# Nanobody recognition of a plant naphthoquinone methyltransferase

The surface this nanobody covers is an acidic loop, flanked by strands on one side and a helix on the other. It belongs to the chloroplastic 2-phytyl-1,4-beta-naphthoquinone methyltransferase of flowering plants (Magnoliopsida). All structures and binding effects here are computed rather than measured, and may be mistaken.

Target sequence: MAALLGIVSPVTFTGKHPVNSRSRRRTVVKCSNERRILFNRIAPVYDNLNDLLSLGQHRIWKNMAVSWSGAKKGDYVLDLCCGSGDLAFLLSEKVGSTGKVMGLDFSSEQLAVAATRQSLKARSCYKCIEWIEGDAIDLPFDDCEFDAVTMGYGLRNVVDRLRAMKEMYRVLKPGSRVSILDFNKSNQSVTTFMQGWMIDNVVVPVATVYDLAKEYEYLKYSINGYLTGEELETLALEAGFSSACHYEISGGFMGNLVAMR

Starting nanobody: EVQLVESGGGLVQPGGSLTLSCAASGFTLSYRAMAWYRQAPGKKRELVAGIRIFGRTYYDDSVKGRFTISRDNAKNSVYLQMNSLRAEDTAVYYCARVHKKNGEWIVDVWGQGTLVTVSS

Residues are numbered sequentially along each chain, without an antibody numbering scheme. Each variant is made from, and compared with, the best design so far, called the current lead.

## 1. R32K

Binder Arg32, in CDR1, donates a hydrogen bond to the backbone of target Pro140. With lysine in its place, predicted binding is essentially unchanged, and the starting design remains the current lead. Lys32 gives up that bond and only grazes target Glu130, Ile132 and Phe141, which suggests that the bond contributes little.

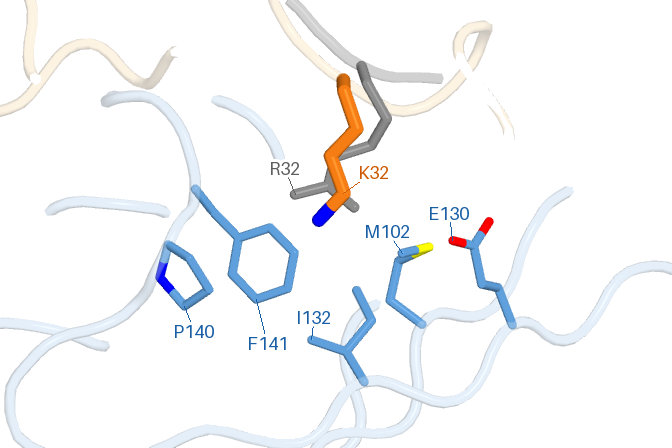
R32K near target Glu130, Ile132, Pro140 and Phe141, with the old side chain gray, the new one orange and target residues blue. Dashes in these pictures mark polar contacts in a single prediction; the text follows the consensus of the predictions, so the two can differ.

## 2. Y31T

Threonine replaces binder Tyr31, a CDR1 residue lying against target Lys100. Predicted binding is much stronger, and the variant becomes the current lead. Thr31 rests on different strand residues, target Glu130 and Ile132. A compact side chain probably lets CDR1 settle where the bulky ring cannot.

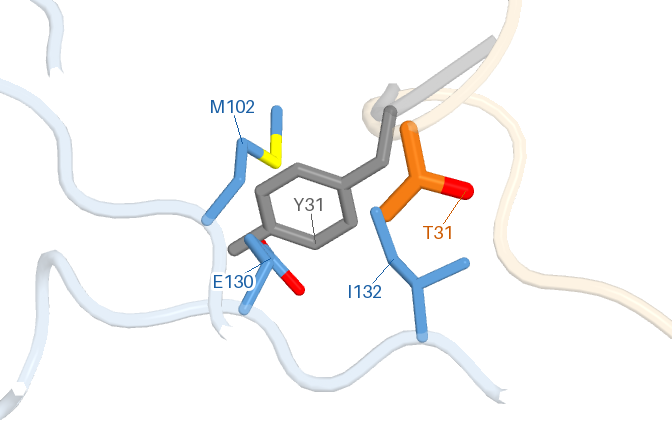
Y31T beside target Met102, Glu130 and Ile132, with the old binder laid onto the new pose.

## 3. T31N and N102D

Binder Thr31 touches target Glu130 and Ile132, while the backbone of Asn102, in CDR3, hydrogen-bonds to target Asp143. Replacing them with asparagine and aspartate weakens predicted binding, so neither is kept.

Asn31 adds contact with target Met102 and a backbone hydrogen bond to Glu130. Asp102 retains the backbone bond but brings its negative charge close to Asp143. Repulsion is a plausible cause, although the two effects cannot be separated.

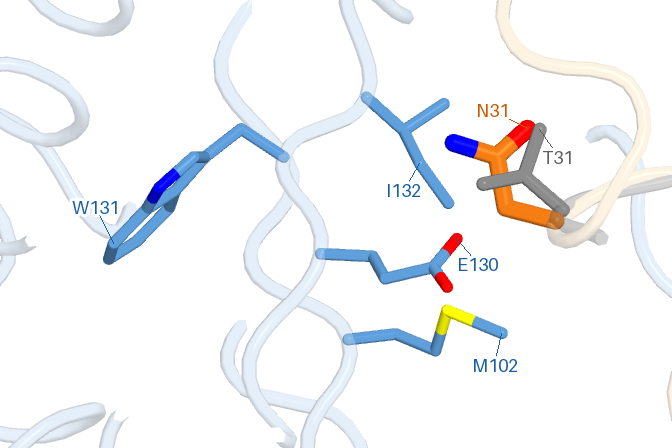
T31N with target Met102, Glu130, Trp131 and Ile132.

## 4. R32F and H99F

In the current lead, binder Arg32 leans on target Pro140, and His99 of CDR3 meets Pro140 and Phe141. Both become phenylalanine. Predicted binding is much weaker, and the variant is set aside. No reliable bound arrangement emerges, so contacts cannot explain the loss. One or both positions may need polar groups that phenylalanine lacks.

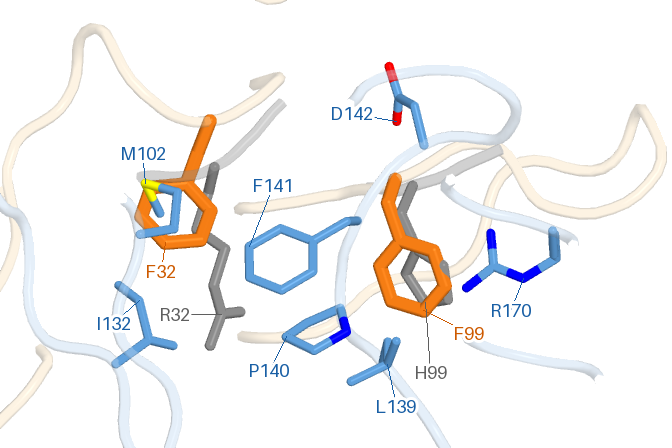
R32F and H99F around target Leu139, Pro140, Phe141 and Asp142.

## 5. T28H and T31I

Two CDR1 threonines change: Thr28, which brushes target Glu130, becomes histidine, and Thr31, against Glu130 and Ile132, becomes isoleucine. The pair gives weaker predicted binding and is dropped.

His28 finds no lasting partner, while Ile31 keeps the earlier contacts and also reaches target Met102. As with Asn31, extra contact brings no net gain, though an accompanying replacement clouds both comparisons.

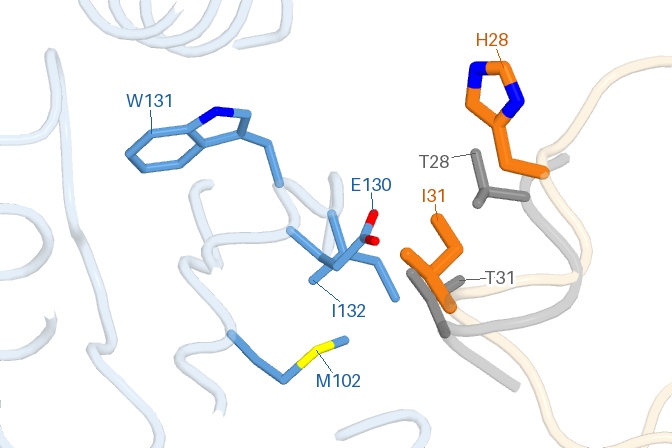
T28H and T31I near target Met102, Glu130 and Ile132.

## 6. I53D

Binder Ile53, in CDR2, sits against the ring of target Phe141. Aspartate here makes predicted binding much weaker, so isoleucine stays. The variant cannot be placed on the target with confidence. A carboxylate is probably a poor partner for a nonpolar ring, especially within an already acidic loop.

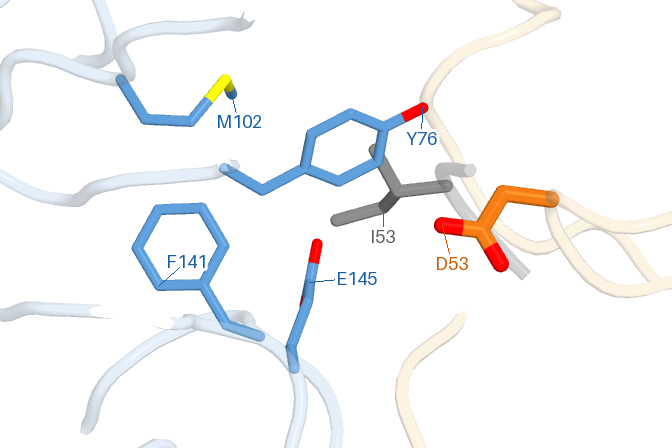
I53D with target Tyr76, Met102, Phe141 and Glu145.

## 7. F54V and N102R

Binder Phe54, in CDR2, nestles among target Tyr76, Lys100, Met102, Glu145 and Phe146. It becomes valine, while binder Asn102, bonded through its backbone to target Asp143, becomes arginine. The result is much weaker predicted binding, and the current lead stands.

The modelled complex is too uncertain to interpret. Valine may leave the ring's space underfilled, but arginine could share the blame.

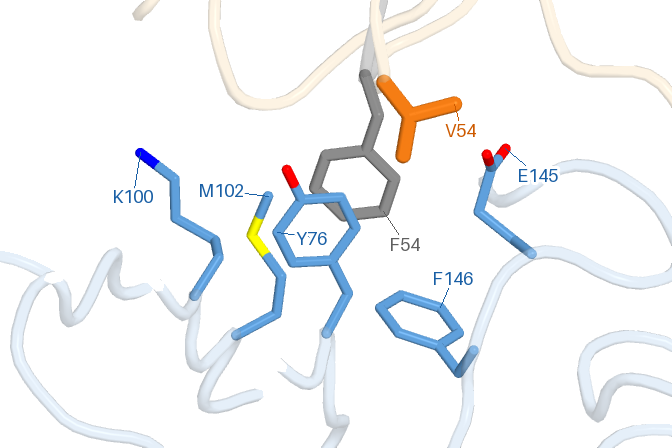
F54V laid onto the earlier design's pose, among target Tyr76, Lys100, Met102, Glu145 and Phe146.

## 8. F54A and G103H

Alanine now replaces binder Phe54 in that same niche, and histidine replaces CDR3 Gly103, whose backbone hydrogen-bonds to target Asp143. Predicted binding is again much weaker, and neither replacement is retained.

There is no dependable pose to inspect. Loss of the ring is common to this variant and the previous one, which points toward Phe54, although replacing a flexible glycine could also strain CDR3.

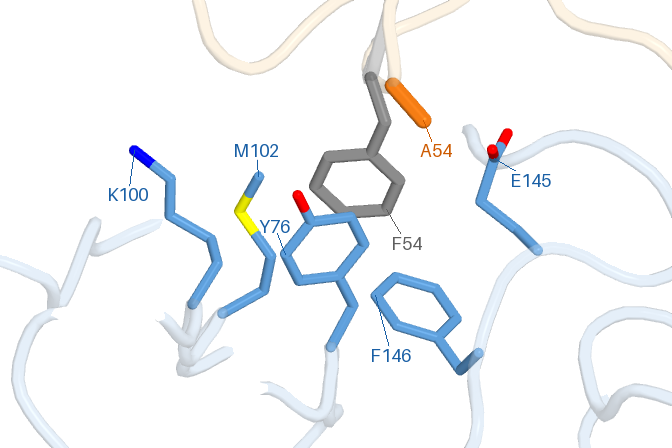
F54A laid onto the earlier design's pose, among target Tyr76, Lys100, Met102, Glu145 and Phe146.

## 9. I53Y

Tyrosine takes the place of binder Ile53 beside target Phe141. The variant is predicted to bind much more weakly and is discarded. Tyr53 nevertheless touches target Met102, Phe141 and Glu145 and hydrogen-bonds to the Asp142 backbone. These contacts do not account for the loss; the larger ring may crowd the site.

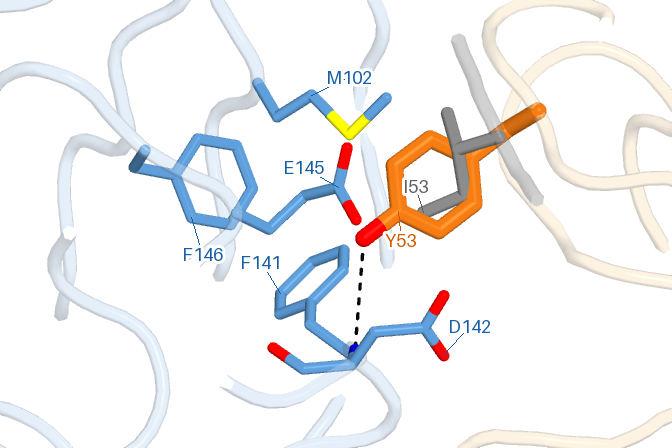
I53Y beside target Met102, Phe141, Asp142 and Glu145.

## 10. A33S and R52S

Binder Ala33, in CDR1, only just reaches target Asp142, whereas Arg52, in CDR2, forms salt bridges with Asp142 and Glu145. With serine at both positions, predicted binding is stronger, and this becomes the current lead.

Ser33 hydrogen-bonds to Asp142. Ser52 makes only faint contact, and binder Arg56 now pairs with Glu145. Binder Lys101 also loses a close approach to the like charge of target Arg170. The new hydrogen bond or the rearranged charges could supply the gain, so neither replacement can be credited alone.

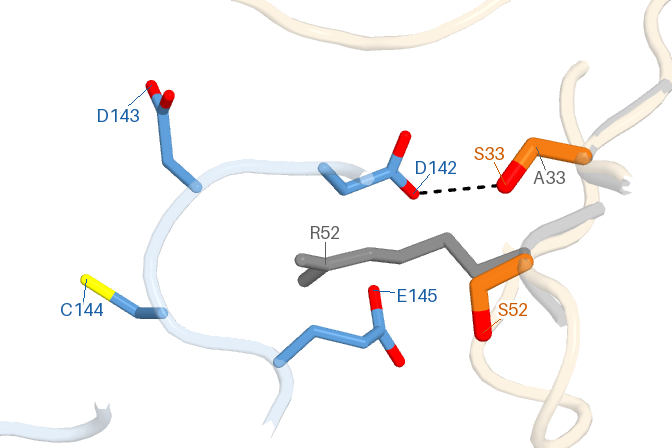
A33S and R52S along target Asp142, Asp143, Cys144 and Glu145.

## 11. F54Y

This replacement adds a hydroxyl to binder Phe54, within its niche of target Tyr76, Lys100, Met102, Glu145 and Phe146. Predicted binding becomes much weaker, and phenylalanine is retained.

Tyr54 hydrogen-bonds to the Glu145 backbone but loses Lys100, Met102 and Phe146. Although binder Thr31 gains contact with Met102, Ile53 leaves target Phe141 and Arg56 loses its salt bridge. The niche apparently cannot accept the hydroxyl without displacing the ring and its neighbors.

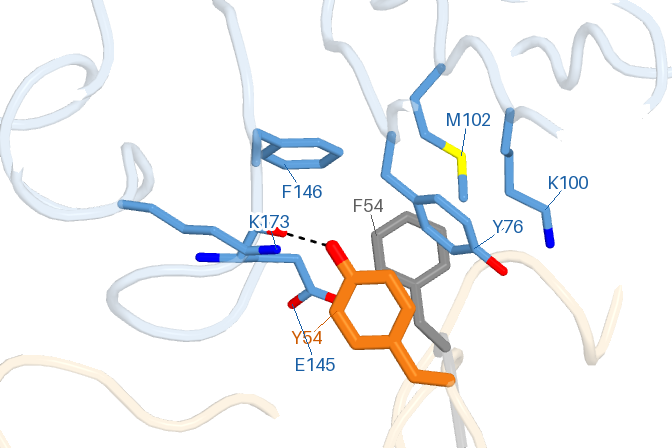
F54Y with target Tyr76, Lys100, Met102, Glu145 and Phe146.

## 12. R56K

Binder Arg56, the CDR2 salt-bridge partner of target Glu145, becomes lysine. Predicted binding stays about level, leaving the current lead in place. Lys56 makes no persistent target contact, so the bridge seems dispensable, perhaps because water competes well for both charges.

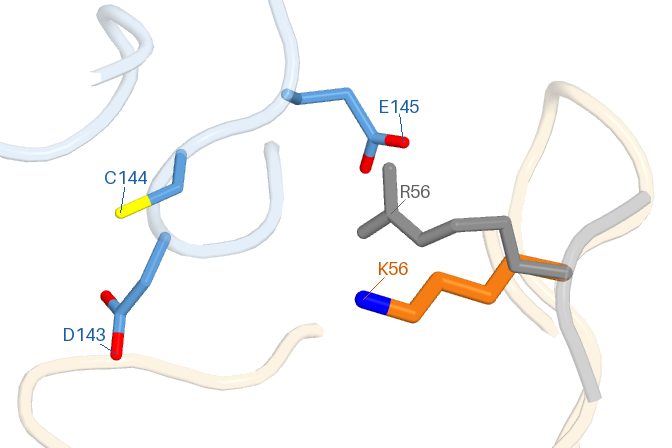
R56K near target Asp143, Cys144 and Glu145.

## 13. T28R and N102W

Arginine replaces binder Thr28, which skims target Glu130, and tryptophan replaces Asn102, whose backbone bonds to target Asp143. Together they strengthen predicted binding, and both are carried forward.

Arg28 forms a salt bridge with Glu130 and a hydrogen bond to the backbone of target Trp131. Trp102 preserves the Asp143 bond and lays its ring against Lys166, Tyr169 and Arg170 of the target helix. Each extends the interface, and either or both may explain the gain.

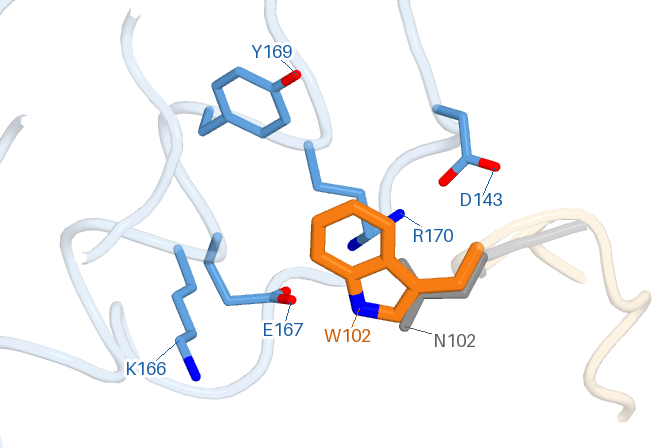
N102W with target Asp143, Lys166, Tyr169 and Arg170.

## 14. S33R and H99T

Binder Ser33, hydrogen-bonded to target Asp142, becomes arginine, and His99, against target Pro140 and Phe141, becomes threonine. Much weaker predicted binding follows, and the current lead is unchanged.

Arg33 forms a salt bridge with Asp142, but Thr99 scarcely reaches Pro140 and the nanobody shifts. Binder Ser52 gains a hydrogen bond to Asp142, while Arg32 leaves Pro140. Binder Lys100 exchanges its hold on Asp142 for a salt bridge with target Glu167, near the like charge of Arg170. The new pairings apparently cannot compensate for a poorer fit around the loop.

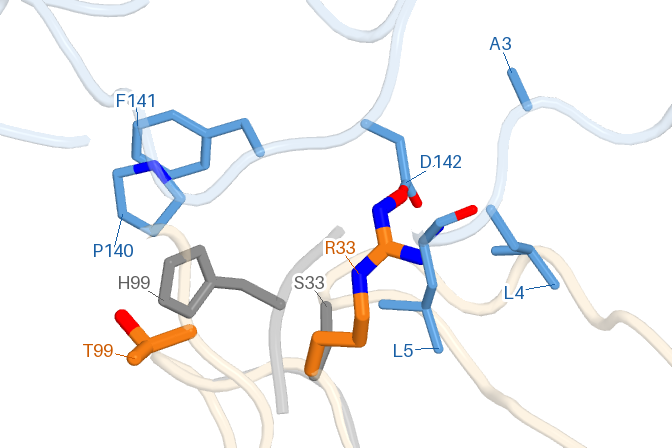
S33R and H99T near target Pro140, Phe141 and Asp142, with the old binder laid onto the new pose.

## 15. R32I

Isoleucine replaces binder Arg32, which rests on target Pro140. Predicted binding is much weaker, so arginine stays. Ile32 has no stable target contact. Binder Lys101 gains a hydrogen bond to the target Leu139 backbone, but loses its Glu167 salt bridge and approaches Arg170. Since lysine is tolerated at position 32 in the starting design, length or positive charge may be what matters.

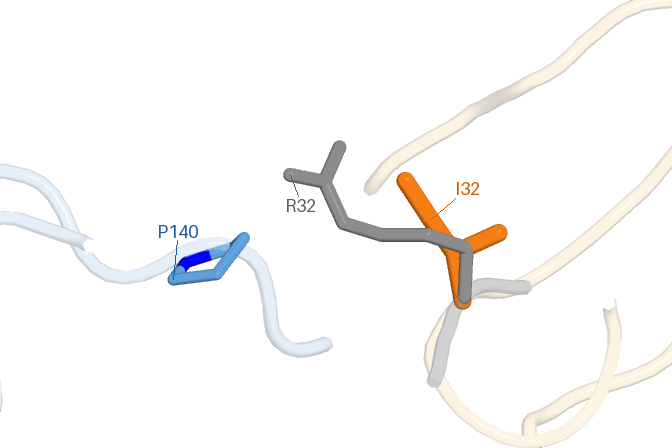
R32I beside target Pro140.

## What the target favors

Variant 13 is the best design overall. It carries T28R, Y31T, A33S, R52S and N102W, and its predicted binding is much stronger than that of the start, with a confidently modelled interface.

Final nanobody: EVQLVESGGGLVQPGGSLTLSCAASGFRLSTRSMAWYRQAPGKKRELVAGISIFGRTYYDDSVKGRFTISRDNAKNSVYLQMNSLRAEDTAVYYCARVHKKWGEWIVDVWGQGTLVTVSS

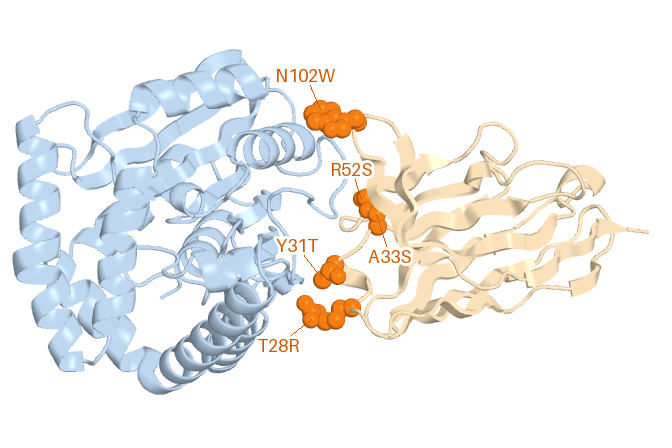
The final complex, with the target pale blue, the binder pale orange and side chains that differ from the start as orange spheres.

The predictions favor a closely fitted nonpolar center: binder Ile53 against target Phe141, and Phe54 in the niche lined by Tyr76, Met102 and Phe146. Around it they favor compact threonine at binder position 31, a long basic side chain at 32 and, less certainly, histidine at 99. The CDR3 backbone holds target Asp142 and Asp143, while binder Lys101 pairs with Asp138 and Glu167. Serines at binder positions 33 and 52 are favored as a pair, as are Arg28 and Trp102, which reach the strand and helix.

The predictions disfavor acidic or bulky aromatic residues at binder position 53, tyrosine at 31 or 54, and isoleucine at 32. Paired replacements also caution against shrinking Phe54 or placing an acid beside target Asp143. On this surface, an added hydrogen bond or salt bridge appears useful only when the surrounding fit is preserved.